The surface that this nanobody covered was built mostly from loops, with a little β-strand alongside, and it offered aromatic rings, prolines, exposed glycine backbone and a few charged side chains. It belonged to a gamma carbonic anhydrase family protein from Planctomycetota.

Target sequence: MLFLAHTAVVTGNVTIATGVNIWYGCVVRGDVAPVYLGTNVNLQDGVIVHCDYGFPQVIEPGVVVGHAAVLHGVRVGADTLVGIGAKLLTGTDVGPECVIAAGAVLPPGLVVPPRSVVMGVPGRVVRAATAEEVARTRTLSARYQEMARRYAAGEFPPLTLPGGSR

Starting nanobody: QVQLQESGGGLVQPGGSLRLSCAASGFIFSIKGMYWVRQAPEKGLEWVSTIILKTGGKYYKDSVKGRFTVSRDNAKNTLYLQMNSLKPEDAAQYYCATMIFRGYDPTDYRGQGTQVTVSS

Computed backbone of the complex, before any changes:
């Protein structure tokens, strides 16, 4: 099931697999090239997904993207965690089961091998990801699946102001 | 010094096949992939297909999926587009293109193109 928050904007050639959940304020544009969102991909509030002309961006299954991150590369590999506010710039290619630290800025063209931890500005691979870190990404993915279901069931109603103004 | 040269265009009947080639030179281990775009008269550029060199991933515009195949011969540094079951709407100037990273600055390069004409 797809969860799409009502303030998210998804436009153009975007392919969305089952279980994708896209939260408030996200922008996903498949205009200059296609965007592919794999099974159970989680885009938290304010995430931006765009790409370069001719280079489709592929976000593989199980990827968890923290609030306000920007995905502007070629691939984010399966079960990778992209930390809050991280910036994956033009041409970046992140392997599976990686952890991109909060606020990291991956410079253009960076290739991140599988099971790596990337930190800093400019982002660099600093060590291998642990099995616990990889498992935590899967746990977070499952928790967002449940949260999306609870939102769809109406458990968190929006604030209604007197007179209906915003 | 990046150079891309397309060839293999021509006239074919509907249902026919062509194989386009793109000879590439001047690359210095800094590209992520190569792609084909096309332009029909009085239309904008239309993305057709991309191959990602590191993973070998291949992607196609929906209207050509199943009919076109992109591939690369690494030994010859040549990109190919096999076009089968050609339709009149496939007639266009076809270009190969890439993005090159010089340090941290990406730059797009595109060849001169090769013409594909489809008529009975």
């Amino acid at each position: 099931m797809l969860f799409l928050a009502h303030t998210a904007v998804v436009t153009g050639n975007v392919t969305i697999a089952t279980g994708v959940n896209i939260w408030y304020g996200c922008v996903v544009r498949g205009d200059v090239a296609p965007v592919y969102l794999g099974t159970n991909v989680n885009l938290q509030d304010g995430v931006i997904v765009h790409c370069d002309y001719g280079f489709p961006q592929v976000i593989e299954p199980g990827v968890v993207v923290g609030h306000a991150a920007v995905l502007h590369g070629v691939r984010v590999g399966a079960d990778t965690l992209v930390g809050i506010g991280a910036k994956l710039l033009t041409g970046t290619d992140v392997g599976p089961e990686c952890v991109i630290a909060a606020g990291a800025v991956l410079p253009p063209g960076l290739v991140v091998p599988p099971r790596s931890v990337v930190m800093g500005v400019p982002g660099r691979v600093v060590r291998a990801a642990t099995a616990e870190e990889v498992a935590r990404t899967r746990t977070l993915s499952a928790r967002y699946q449940e949260m999306a279901r609870r939102y769809a069931a109406g458990e968190f109603p929006p604030l209604t102001l007197p007179g209906g103004s915003r | 010094q990046v150079q891309l040269q397309e060839s293999g265009g021509g006239l074919v009947q509907p249902g026919g096949s062509l194989r386009l080639s793109c000879a590439a030179s001047g690359f210095i281990f800094s590209i992520k992939g190569m792609y084909w775009v096309r332009q029909a008269p009085e239309k904008g550029l239309e993305w057709v297909s991309t191959i990602i060199l590191k993973t070998g991933g291949k992607y196609y515009k929906d209207s050509v999926k199943g009919r076109f195949t992109v591939s690369r011969d690494n030994a010859k540094n040549t990109l190919y587009l096999q076009m089968n079951s050609l339709k009149p709407e496939d007639a266009a100037q076809y270009y190969c293109a890439t993005m090159i990273f010089r340090g941290y600055d990406p730059t797009d390069y595109r060849g001169q193109g090769t013409q594909v004409t489809v008529s009975s």

Nothing was measured in a lab: every structure and every effect described here was a computed prediction. Residues are numbered sequentially along each chain, rather than by an antibody scheme. Every substitution was made in the binder, and each variant was built on the running best, initially the starting nanobody.

Next to the running best, the Phe101Tyr variant was predicted to bind about equally well. The binder's Phe101, in CDR3, lay against target Thr90, Gly91, Pro108 and Gly109, and tyrosine covered the same patch. Tyrosine is phenylalanine with a hydroxyl added, so the ring probably supplied what this surface could use. Binder Lys32 and Thr50 picked up contacts with target Phe55 without evident benefit, and the substitution was not kept.

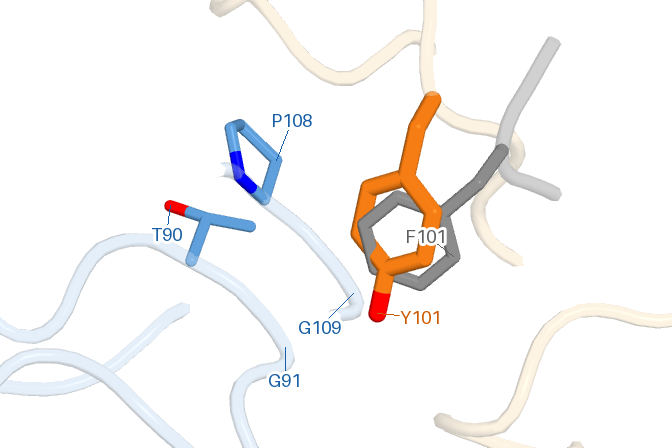
Phe101Tyr is shown with the old side chain in gray, the new one in orange, and target Thr90, Gly91, Pro108 and Gly109 in blue. Only one of the repeated predictions is pictured each time, with dashes for its possible hydrogen bonds; some don't hold up in repeat predictions, and the text doesn't count them.

Introducing Thr50Gln + Phe101Gly brought a steep decline in predicted binding. In CDR2, binder Thr50 had hydrogen-bonded to the backbone of target Gly54 and rested against target Pro56. The longer glutamine may have overshot that backbone partner, while glycine removed the CDR3 ring altogether. The variant could not be placed reliably on the target, so both explanations remained inferences, and the pair was dropped.

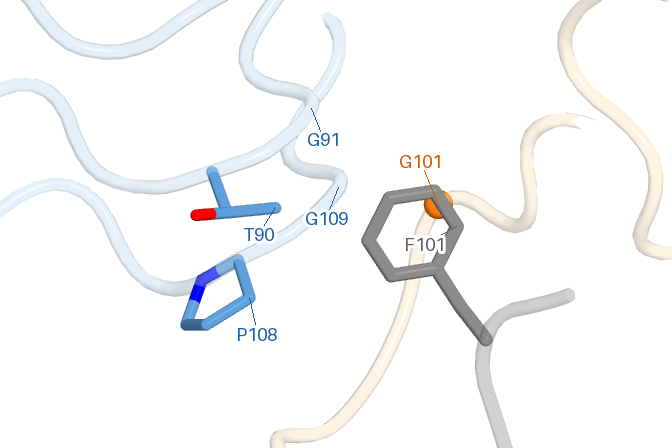
Phe101Gly is laid onto the earlier design's pose beside target Thr90, Gly91, Pro108 and Gly109.

The Tyr35Val + Phe101Pro variant was expected to bind less tightly than the running best. Binder Tyr35, in CDR1, had spanned target Tyr53, Gly54 and Phe55, a stretch that a small valine would struggle to cover. Proline both removed the aromatic ring at binder position 101 and constrained the backbone. No trustworthy bound arrangement emerged to show which mattered more, and the starting design stayed in place.

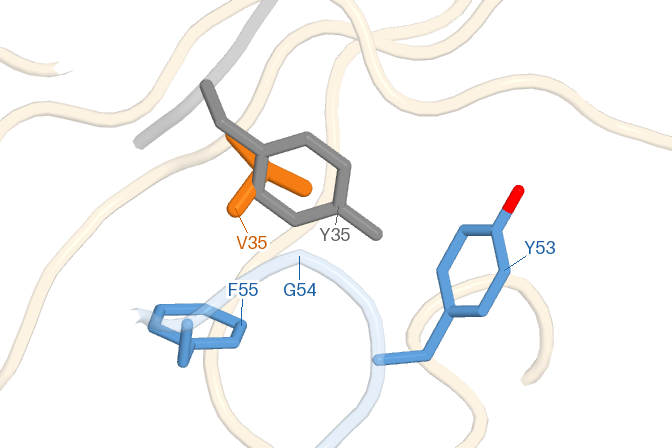
Tyr35Val is shown with target Tyr53, Gly54 and Phe55.

For the Lys32Pro variant, the modelled interface bound better. Binder Lys32, in CDR1, had touched target Gly109 and hydrogen-bonded to its backbone. Proline gave that up and settled against target Phe55. Proline rings sit well on aromatic faces and can stiffen a loop, and either property might have outweighed a hydrogen bond from a flexible lysine. This variant became the running best.

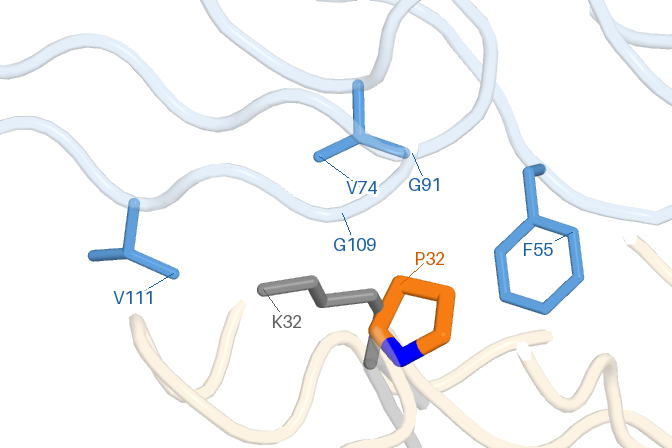
Lys32Pro is shown with target Phe55, Val74, Gly91, Gly109 and Val111.

The effect of Phe29Ser + Thr55Gln on predicted binding was favorable. Binder Thr55, in CDR2, had leaned on target Arg75. Glutamine preserved that contact and added a hydrogen bond, as suits an amide next to a donor-rich arginine. Binder position 29, in CDR1, had no consistent contact with the target before or after. The new bond was a plausible explanation, but neither substitution was tested alone, and both were carried forward.

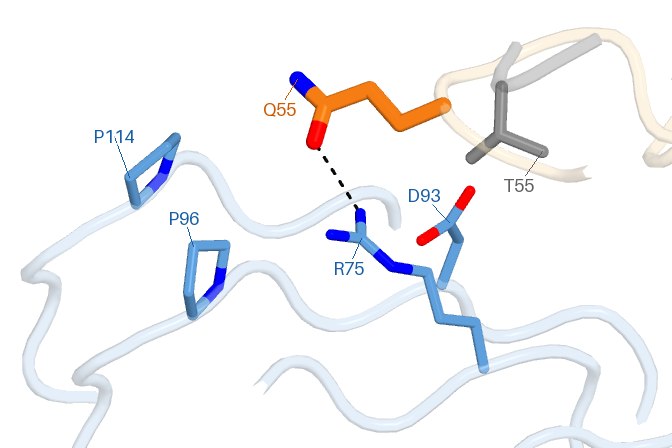
Thr55Gln is shown with target Arg75, Asp93, Pro96 and Pro114.

Compared with the running best, Met34Phe + Gln55Glu was predicted to bind far worse. The binder's new glutamate formed a salt bridge with target Arg75, but it also sat close to the negative charge of target Asp93. That repulsion may have cost more than the bridge returned. In CDR1, binder residue 34 only grazed target Phe55 in either form, although a rigid ring there could have disturbed the nanobody's own packing. Neither substitution was kept.

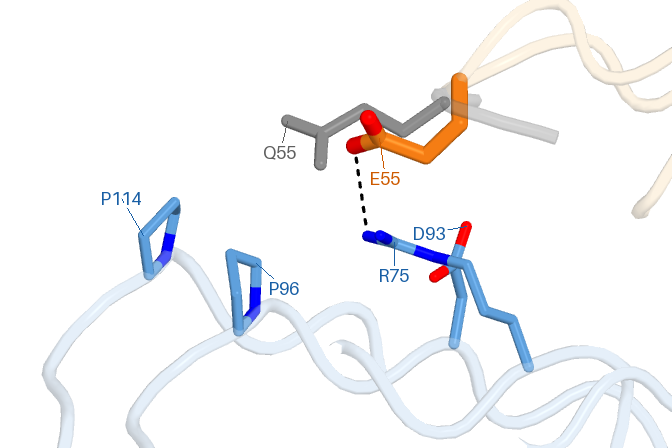
Gln55Glu is shown with target Arg75, Asp93, Pro96 and Pro114.

Introducing Phe101Tyr on the updated running best produced no real shift in computed binding. Once again, either ring lay across target Thr90, Gly91, Pro108 and Gly109. The hydroxyl appeared to be tolerated without being useful, and the binder retained Phe101.

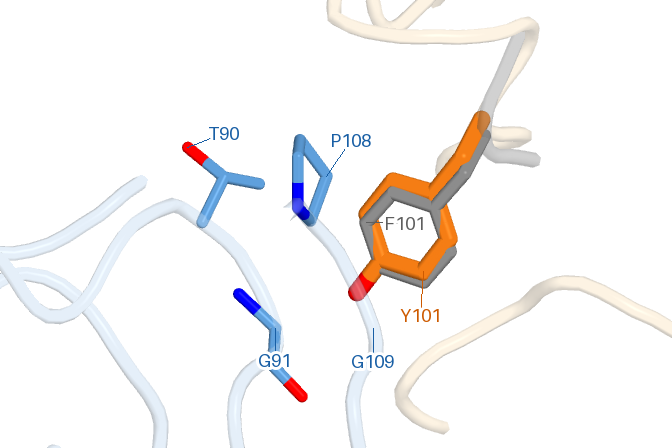
Phe101Tyr is shown against target Thr90, Gly91, Pro108 and Gly109.

The Pro32Asp + Lys54Asn variant was expected to bind much less tightly than the running best. Aspartate put a charge where binder Pro32 had met the nonpolar ring of target Phe55. In CDR2, asparagine removed the positive charge of binder Lys54, which had just reached target Asp93. Either could have been harmful, but the model found no dependable placement for the variant, which was set aside.

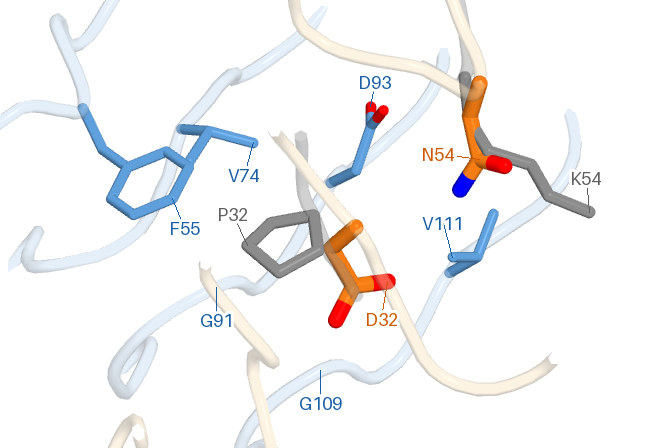
Pro32Asp + Lys54Asn is laid onto the earlier design's pose near target Phe55, Val74, Asp93 and Val111.

For the Ile52Met + Lys54Arg variant, the interface was predicted to bind better. Methionine maintained the hydrophobic contact that binder Ile52, also in CDR2, had made with target Val74. Arginine turned lysine's marginal approach to target Asp93 into a salt bridge and also lay against target Val111, probably helped by its longer reach and broad charged group. Meanwhile, binder Tyr104 in CDR3 traded target Leu89 for target Pro122. The two substitutions shared the credit and entered the running best together.

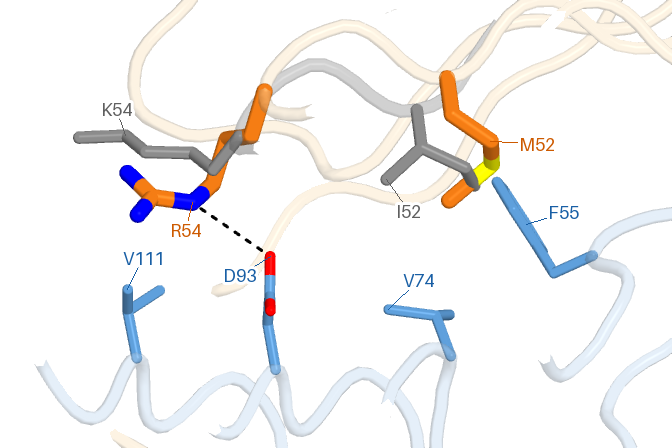
Ile52Met + Lys54Arg is shown with target Phe55, Val74, Asp93 and Val111.

The effect of Thr50Leu + Met52Glu on modelled binding was strongly detrimental. Leucine lacked the hydroxyl that suited binder Thr50 to bonding with the backbone of target Gly54, and glutamate brought a charge to the position facing hydrophobic target Val74. Both CDR2 sites thus seemed mismatched in polarity, though there was no reliable complex in which to check this. The pair was discarded.

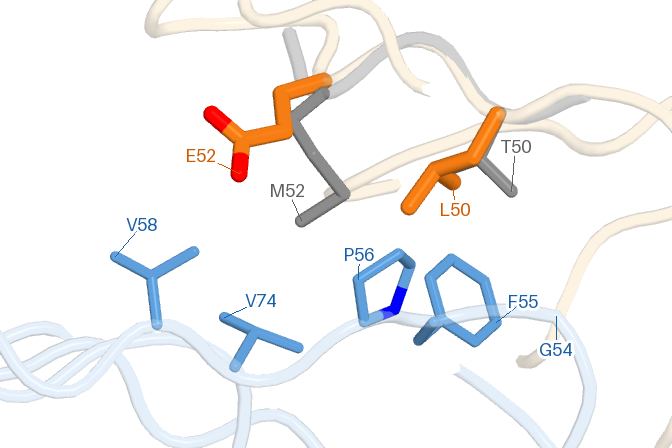
Thr50Leu + Met52Glu is laid onto the earlier design's pose with target Gly54, Phe55, Pro56, Val58 and Val74.

Next to the running best, the Thr98Ser + Phe101Tyr variant was computed to bind far worse. The contacts did not explain so large a loss. Binder residue 98, in CDR3, brushed target Phe55 before and after, Tyr101 kept the usual partners, and binder Tyr104 moved from target Pro122 back to target Leu89. Because Phe101Tyr had been neutral in earlier backgrounds, suspicion fell on Thr98Ser, perhaps through reduced support for the loop, but it was never tested alone. The running best was unchanged.

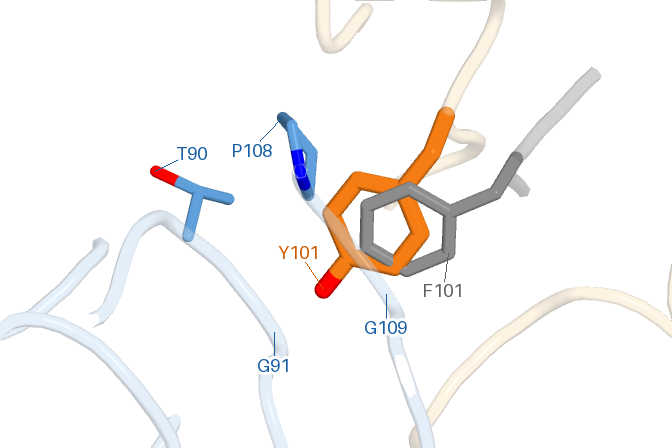
Phe101Tyr is shown beside target Thr90, Gly91, Pro108 and Gly109.

Introducing Tyr35Thr + Phe101Glu gave a large decline in predicted binding. Binder Thr35 gained a hydrogen bond to the backbone of target Gly54 but no longer reached target Tyr53, and binder Glu101 made no lasting contact. Although binder Leu45 now touched target Tyr53, binder Trp47 lost its backbone hydrogen bond to that residue. Binder Pro32 and Tyr104 also parted from target Phe55 and Pro107, respectively. The new interactions apparently could not replace the aromatic packing, and the variant was dropped.

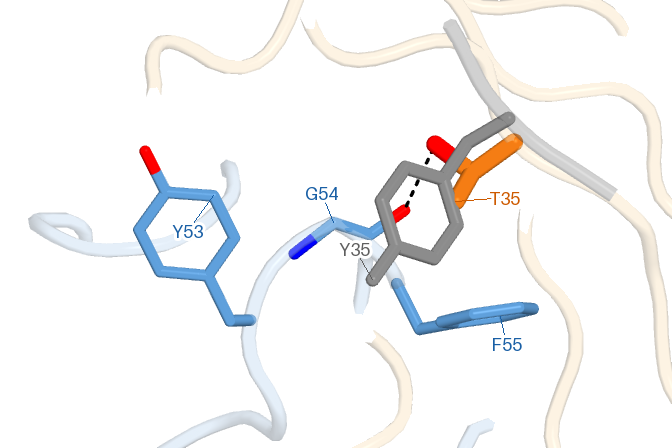
Tyr35Thr is shown with target Tyr53, Gly54 and Phe55.

The Tyr59Phe + Tyr104Asn variant was expected to bind about as tightly as the running best. In CDR2, binder Phe59 covered target Tyr36, Pro56 and Val58 just as tyrosine had, suggesting that the hydroxyl was dispensable. Binder Asn104 only skimmed target Pro107 and Pro108, whereas tyrosine had rested on target Pro107 and Pro122. That packing may have mattered little, or its loss may have been offset, since binder Gln55 regained contact with target Arg75. The pair was not adopted.

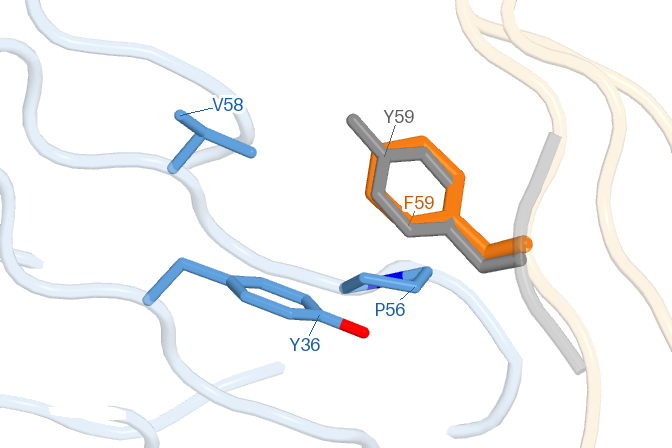
Tyr59Phe is shown with target Tyr36, Pro56 and Val58.

For the Gly33Val + Tyr104Trp variant, the modelled interface bound far worse. Both new side chains touched more of the target: binder Val33, in CDR1, pressed on target Phe55, which glycine had hardly reached, and binder Trp104 spread over target Leu89, Val105, Pro107, Pro108 and Pro122. Binder Phe101 also gained target Phe55. However, binder Pro32 lost that ring, and target Tyr53 lost both its packing with binder Val37 and its backbone hydrogen bond with binder Trp47. The added bulk may have levered the framework away from the target, and neither substitution was retained.

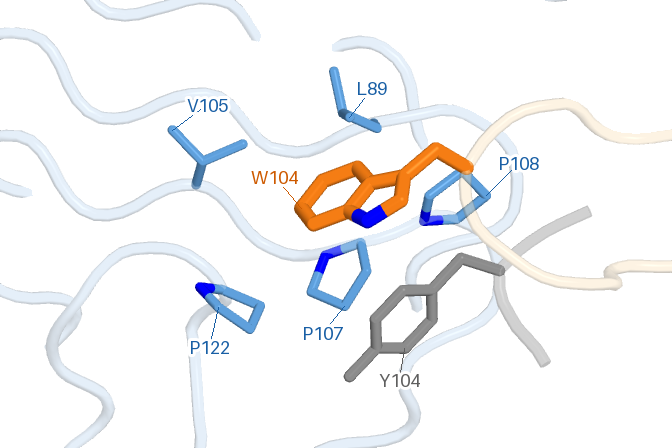
Tyr104Trp is shown with target Leu89, Val105, Pro107, Pro108 and Pro122.

The effect of Phe101Ile on predicted binding was neutral. Isoleucine held on to target Thr90, Pro108 and Gly109 while giving up target Gly91, and binder Tyr104 slipped off target Pro122. A sizeable hydrophobic side chain therefore seemed sufficient here, even without an aromatic ring. The running best kept its phenylalanine.

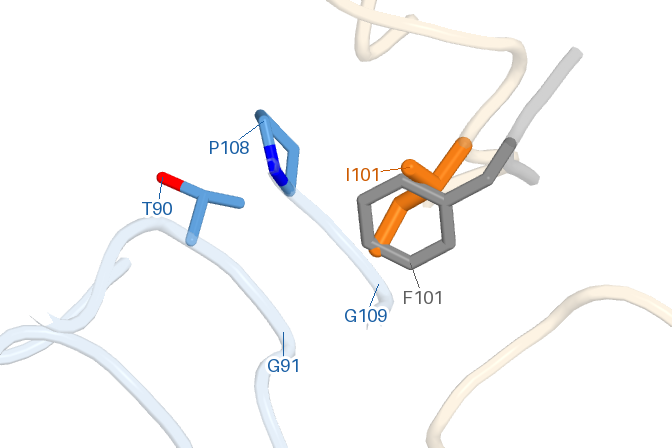
Phe101Ile is shown with target Thr90, Gly91, Pro108 and Gly109.

The best design overall carried Phe29Ser + Lys32Pro + Ile52Met + Lys54Arg + Thr55Gln. It was predicted to bind far better than the starting nanobody, and its interface was modelled with confidence.

Final nanobody: QVQLQESGGGLVQPGGSLRLSCAASGFISSIPGMYWVRQAPEKGLEWVSTIMLRQGGKYYKDSVKGRFTVSRDNAKNTLYLQMNSLKPEDAAQYYCATMIFRGYDPTDYRGQGTQVTVSS

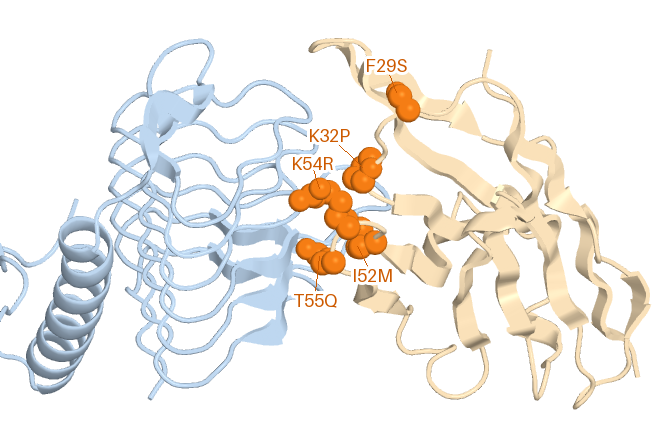
The whole final complex is shown with the target in pale blue, the binder in pale orange, and side chains that differ from the start as orange spheres.

Taken together, the predictions favored a binder fitted closely around the target loop from Tyr53 to Pro56. On the binder, that meant a compact proline at 32, an aromatic ring at 35 and a short hydrogen-bonding threonine at 50, supported by Val37, Trp47 and Met99, which were never varied. Around this center, they favored a hydrophobic binder residue at 52 against target Val74, either tyrosine or phenylalanine at binder position 59, and a large, mostly nonpolar side chain at binder position 101. Near the target's Asp93 and Arg75, the preferred binder residues were arginine at 54 and neutral glutamine at 55, although the glutamine's hydrogen bond did not persist in the final model.

The predictions disfavored variants with acidic residues at binder positions 32, 52, 55 or 101, small residues at 35, longer ones at 50, serine at 98, glycine or proline at 101, or extra bulk at 33 and 104 together. Most of these lessons came from paired substitutions, so they were less certain for any one position. Above all, the predictions favored preserving the fit around the central target loop over simply adding contacts.